Researcher: The target is an excisionase family DNA binding protein from Prosthecobacter: MPTTDHPIVPTQSDVLLAQKSYRILGKLSEGRDAPMGIKIGGQEVEIPGVLCGILFDALAKVAEGKGVALKSIEEEVSPQEAAELLNVSRPFAARLFDEGAFPSRKVGSHRRALASEVIAYKEREKQARLKALEELAAYDQSLNLGIQ

The starting minibinder is: HEEEEEEEEEDEEELKKMIQRIKMSIKLIIKLIKEYMELYNEYEDAGDKAEIMKTLYYLEKRLKKAKEKLDEAILKLEKQ

Modeller: All structures and outcomes here are predictions, with no measured affinities behind them.

Researcher: What does p.Asp48Trp do in the binder's second helix?

Modeller: It underperforms the starting design, our baseline, in silico. Asp48 forms a salt bridge with target Lys122, whereas the mutant has no reliable placement on the target. Tryptophan removes the charge and adds bulk, and either could be responsible.

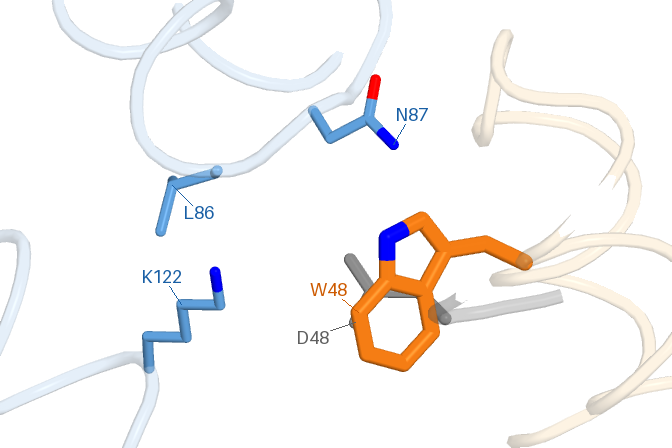
p.Asp48Trp near target Asn87 and Lys122, with the old side chain gray, the new orange and target residues blue. Each close-up shows one of several predicted models, with close polar atoms joined by dashes; the text counts only contacts that most of the models share.

Researcher: And p.Tyr43His/p.Glu44Asn, in the loop between the helices?

Modeller: Predicted affinity falls. Both original residues rest against target Val88, and Glu44 pairs backbone to backbone with target Asn87. The mutant's pose is uncertain, and neither mutation can be singled out.

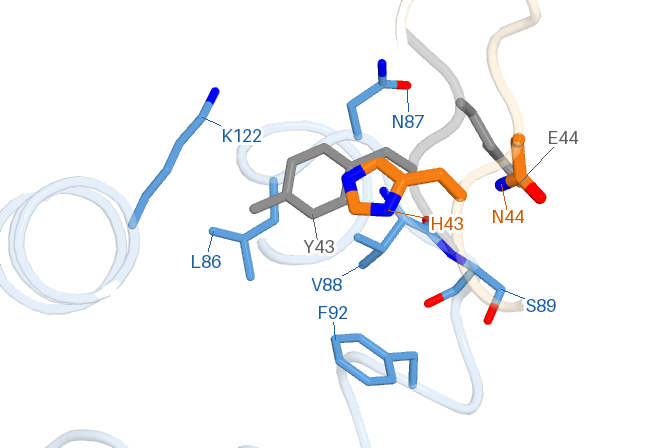
p.Tyr43His/p.Glu44Asn near target Asn87 and Val88.

Researcher: What about p.Leu28Arg, in the first helix?

Modeller: This is predicted to be beneficial and becomes the baseline. Leu28 only grazes target Leu136, while arginine lies against target Tyr139, which also gains a backbone hydrogen bond with binder Arg21. Arginine's length probably lets it reach the ring while keeping its charge near water.

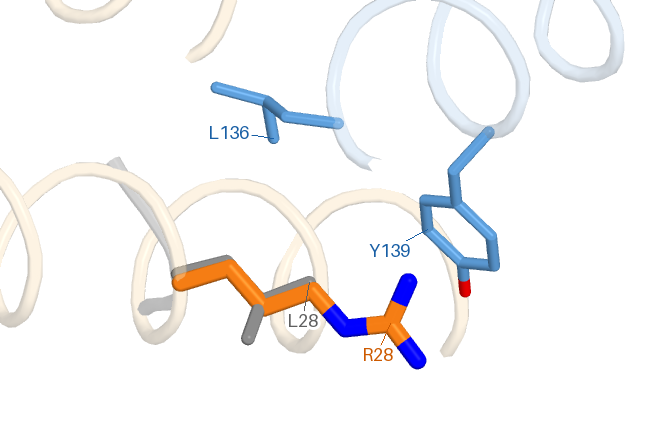
p.Leu28Arg with target Leu136 and Tyr139.

Researcher: Next is p.Glu42Ala/p.Tyr58Trp, one mutation per helix.

Modeller: The pair outperforms the baseline in silico and is carried forward. Ala42 gives up a salt bridge to target Arg95 and a hydrogen bond to target Ser89, but keeps the backbone bond to Ser89 and contact with target Phe92. Tyr58 hardly reaches target Ala137, whereas tryptophan covers the target's Leu133, Leu136 and Ala137. A broader ring plausibly suits that hydrophobic patch, though neither mutation appears alone.

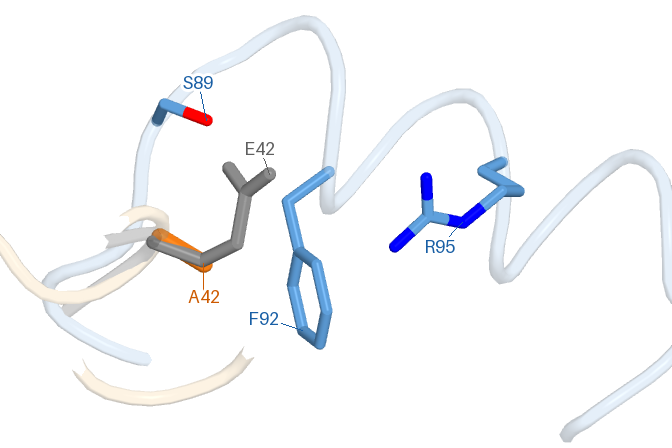
p.Glu42Ala with target Ser89, Phe92 and Arg95.

Researcher: How does p.Lys65Leu fare, further along the second helix?

Modeller: Predicted affinity holds level, so the baseline stays. Lys65 touches target Ile147, but leucine finds no consistent partner, and binder Ile22 loses target Leu145. Those contacts seem to count for little.

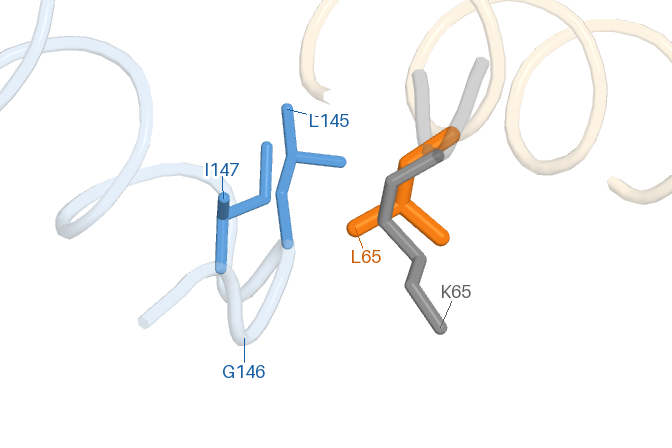
p.Lys65Leu near target Leu145 and Ile147.

Researcher: And p.Asp48Glu?

Modeller: It is predicted to be neutral and is not kept. In this baseline Asp48 just brushes target Asn87, and the longer glutamate reaches target Lys122. That salt bridge brings no evident gain, perhaps because water competes for both charges.

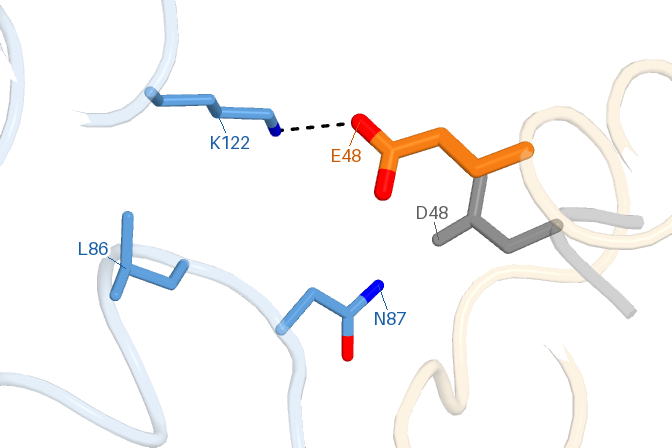
p.Asp48Glu with target Asn87 and Lys122.

Researcher: What about combining them, p.Asp48Glu/p.Lys65Leu?

Modeller: The mutant matches the baseline in silico without replacing it. Glu48 bridges to target Lys122, and this time Leu65 touches target Ile147, as lysine does. Binder Ile22 again loses target Leu145.

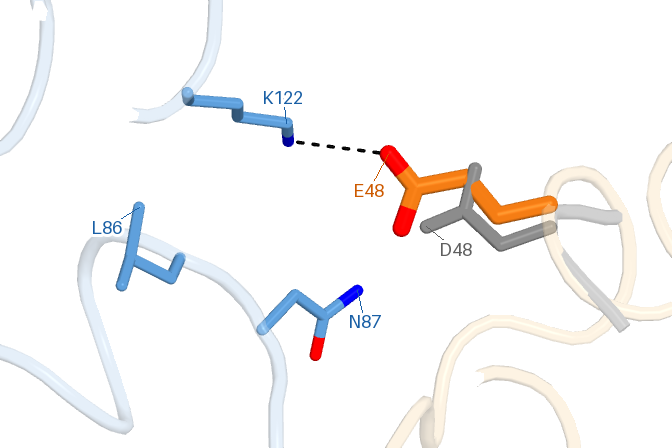
p.Asp48Glu near target Leu86, Asn87 and Lys122.

Researcher: What does p.Arg21Gln do in the first helix?

Modeller: Predicted affinity hardly moves, and Arg21 stays. Both residues make a backbone hydrogen bond with target Tyr139 and lean on target Leu143, so the positive charge seems dispensable.

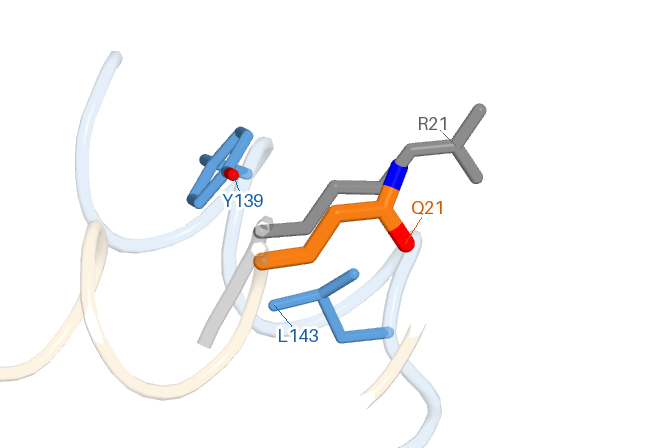
p.Arg21Gln with target Tyr139 and Leu143.

Researcher: And p.Asp48Glu/p.Arg62Gln, both in the second helix?

Modeller: That is predicted to be strongly deleterious. Arg62 lies against the target's Ala137 and Ile147 and forms a salt bridge with its Asp140, while the mutant has no dependable pose. Since Glu48 alone is neutral, suspicion falls on the shorter, uncharged Gln62.

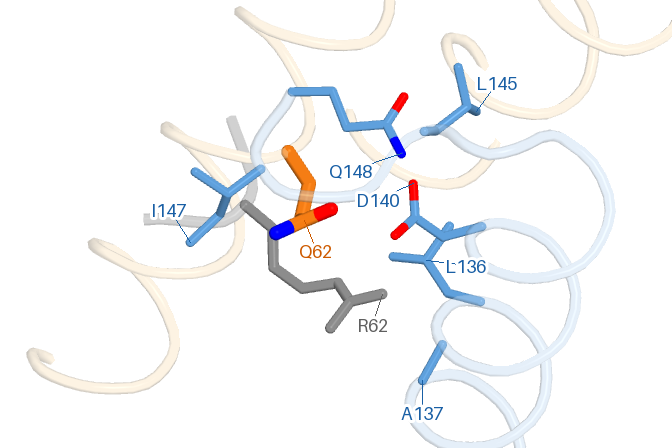
p.Arg62Gln near target Ala137, Asp140 and Ile147.

Researcher: How about p.Ser25Ala/p.Lys69Glu, one in each helix?

Modeller: Predicted affinity falls sharply. Ser25 touches target Tyr139 and hydrogen-bonds to target Asp140, while Lys69 rests on target Leu145. The mutant cannot be placed with confidence. Losing the hydroxyl or reversing the charge could each explain that.

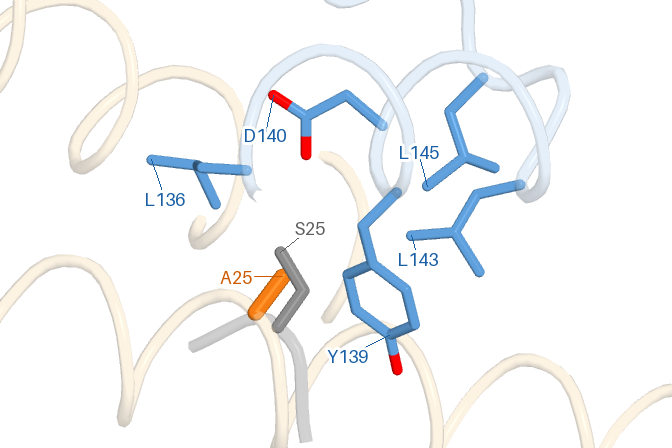
p.Ser25Ala near target Tyr139 and Asp140.

Researcher: What happens with p.Arg21Lys/p.Glu35Lys/p.Lys65Leu?

Modeller: Predicted affinity rises, making this the baseline. Lys21 retains the contacts with target Tyr139 and Leu143, Leu65 retains target Ile147, and position 35 has no steady partner before or after. Elsewhere, binder Leu39 and Tyr43 gain target Phe92, and Leu39 gains target Glu125, while binder Met24, Leu32 and Tyr36 lose some packing. The mutated residues' own contacts don't explain the improvement, and none earns individual credit.

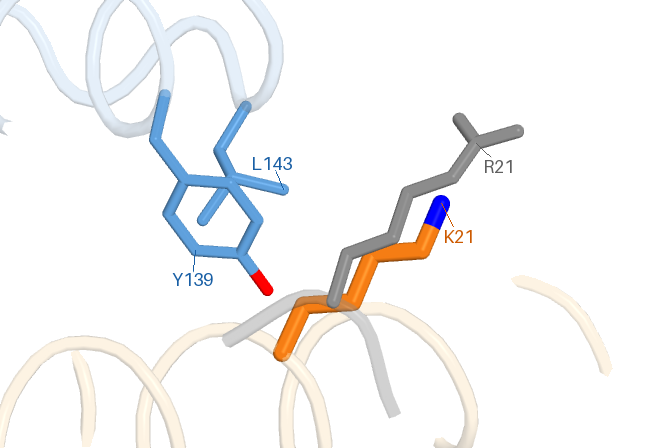
p.Arg21Lys with target Tyr139 and Leu143.

Researcher: And p.Tyr36Phe/p.Lys76Leu, one in each helix?

Modeller: This mutant underperforms in silico. Phe36 keeps tyrosine's contact with target Arg129 and adds target Leu133, while neither residue at 76 engages the target. However, binder Tyr43 loses target Phe92 and Lys122, and binder Leu39 loses target Glu125. Those losses may outweigh the new packing.

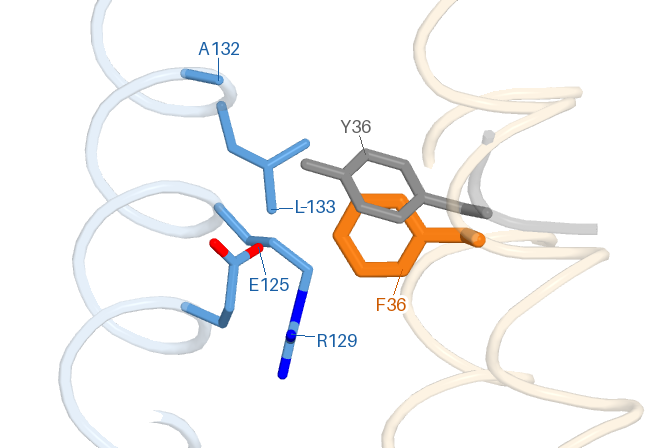
p.Tyr36Phe with target Arg129 and Leu133.

Researcher: What about p.Glu6Arg/p.Ile29Thr, both in the first helix?

Modeller: It is predicted to be neutral, leaving the baseline unchanged. Position 6 has no stable target contact either way, and threonine, branched like isoleucine, still meets target Leu136. Binder Trp58 loses Leu136 while binder Met24 gains target Tyr139, possibly an even trade.

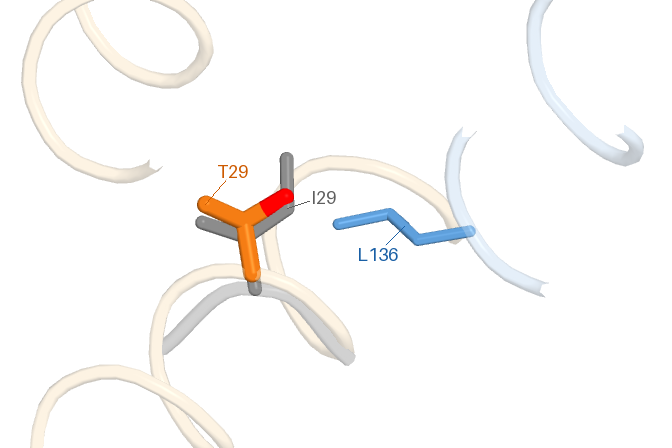
p.Ile29Thr with target Leu136.

Researcher: And p.Met24Lys/p.Tyr36Phe, in that same helix?

Modeller: Predicted affinity drops. Like methionine, Lys24 only skims target Tyr139. Phe36 again adds target Leu133, and binder Leu39 and Tyr43 shed the same contacts as before. A new salt bridge from binder Lys35 to target Glu125 doesn't rescue it. The recurring pattern suggests that removing Tyr36's hydroxyl shifts packing near the loop.

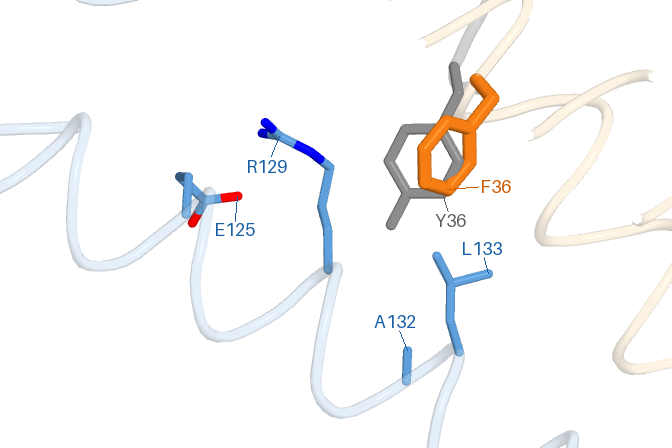
p.Tyr36Phe near target Glu125, Arg129 and Leu133.

Researcher: How does p.Met24Lys/p.Lys31Ala compare?

Modeller: It ties with the baseline in silico and is set aside. Lys24 now settles against target Tyr139, and position 31 has no lasting contact with either side chain. That Lys24 is tolerated here points further to Phe36 as the previous mutant's problem.

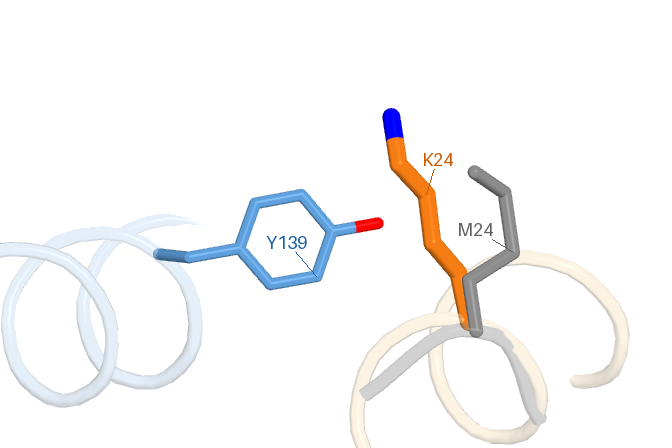
p.Met24Lys with target Tyr139.

Researcher: What does p.Tyr43Gln do in the loop?

Modeller: The mutation is predicted to be deleterious. Tyr43 nestles against the target's Val88, Phe92 and Lys122 and hydrogen-bonds to its Glu125. Glutamine instead bonds to the target backbone at Leu86 and Asn87, and binder Asp48 loses its packing on Lys122. Those polar bonds apparently cannot replace a ring that fills the site.

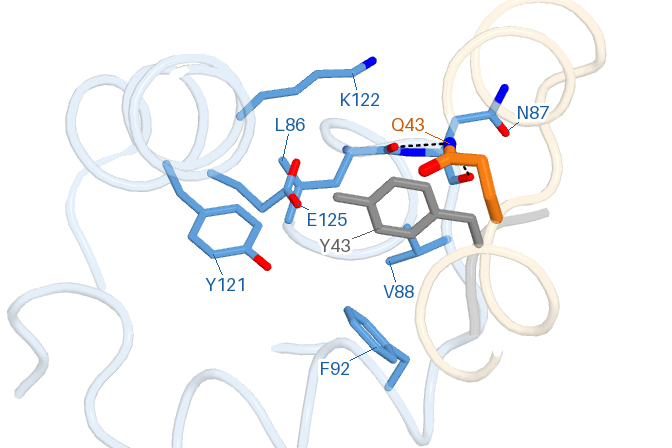
p.Tyr43Gln with target Leu86, Asn87, Val88, Phe92, Lys122 and Glu125.

Researcher: And p.Ile29Thr/p.Lys54Arg/p.Tyr57Asp?

Modeller: Predicted affinity is essentially unchanged, so the baseline stands. Thr29 keeps target Leu136, and again binder Trp58 loses it while binder Met24 gains target Tyr139. Positions 54 and 57, in the second helix, make no steady target contacts before or after, which probably explains their tolerance.

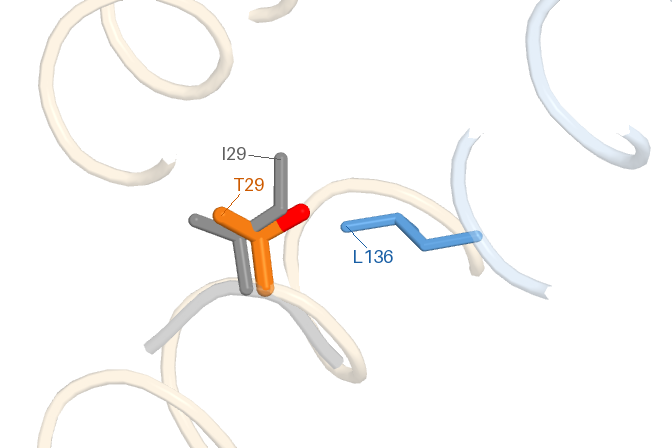
p.Ile29Thr beside target Leu136.

Researcher: Which design is best overall?

Modeller: The one carrying p.Arg21Lys/p.Leu28Arg/p.Glu35Lys/p.Glu42Ala/p.Tyr58Trp/p.Lys65Leu. It far outperforms the start in silico, with a confidently predicted interface: HEEEEEEEEEDEEELKKMIQKIKMSIKRIIKLIKKYMELYNAYEDAGDKAEIMKTLYWLEKRLKLAKEKLDEAILKLEKQ

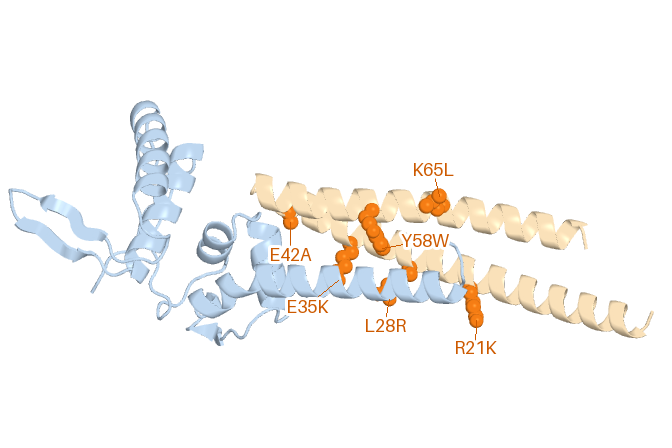
The final complex, with the target pale blue, the binder pale orange and side chains differing from the start as orange spheres.

Researcher: What does this target want from a binder?

Modeller: The predictions favor covering the target's Leu133, Leu136 and Ala137 with a broad ring, binder Trp58, supported by Leu59 and a branched residue at 29. Around target Asp140, they favor keeping the binder's positively charged Arg62 and hydroxyl-bearing Ser25, with Lys69 against target Leu145, although none was changed alone. Position 28 suits a long, basic side chain: in the final model, arginine bridges to target Glu135 and lies on Leu136.

At the other end, they favor tyrosine at binder positions 36 and 43, beside target Arg129 and Phe92 respectively. Binder residues 42 and 44 pair through their backbones with target Ser89 and Asn87, and acidic residues at 48 and 51 meet target Lys122 and Lys126. Binder positions 21, 24 and 65 accept some variety.

The predictions argue against tryptophan at 48, replacing Tyr43's ring with a polar amide, dropping Tyr36's hydroxyl, and removing the binder's partners for target Asp140.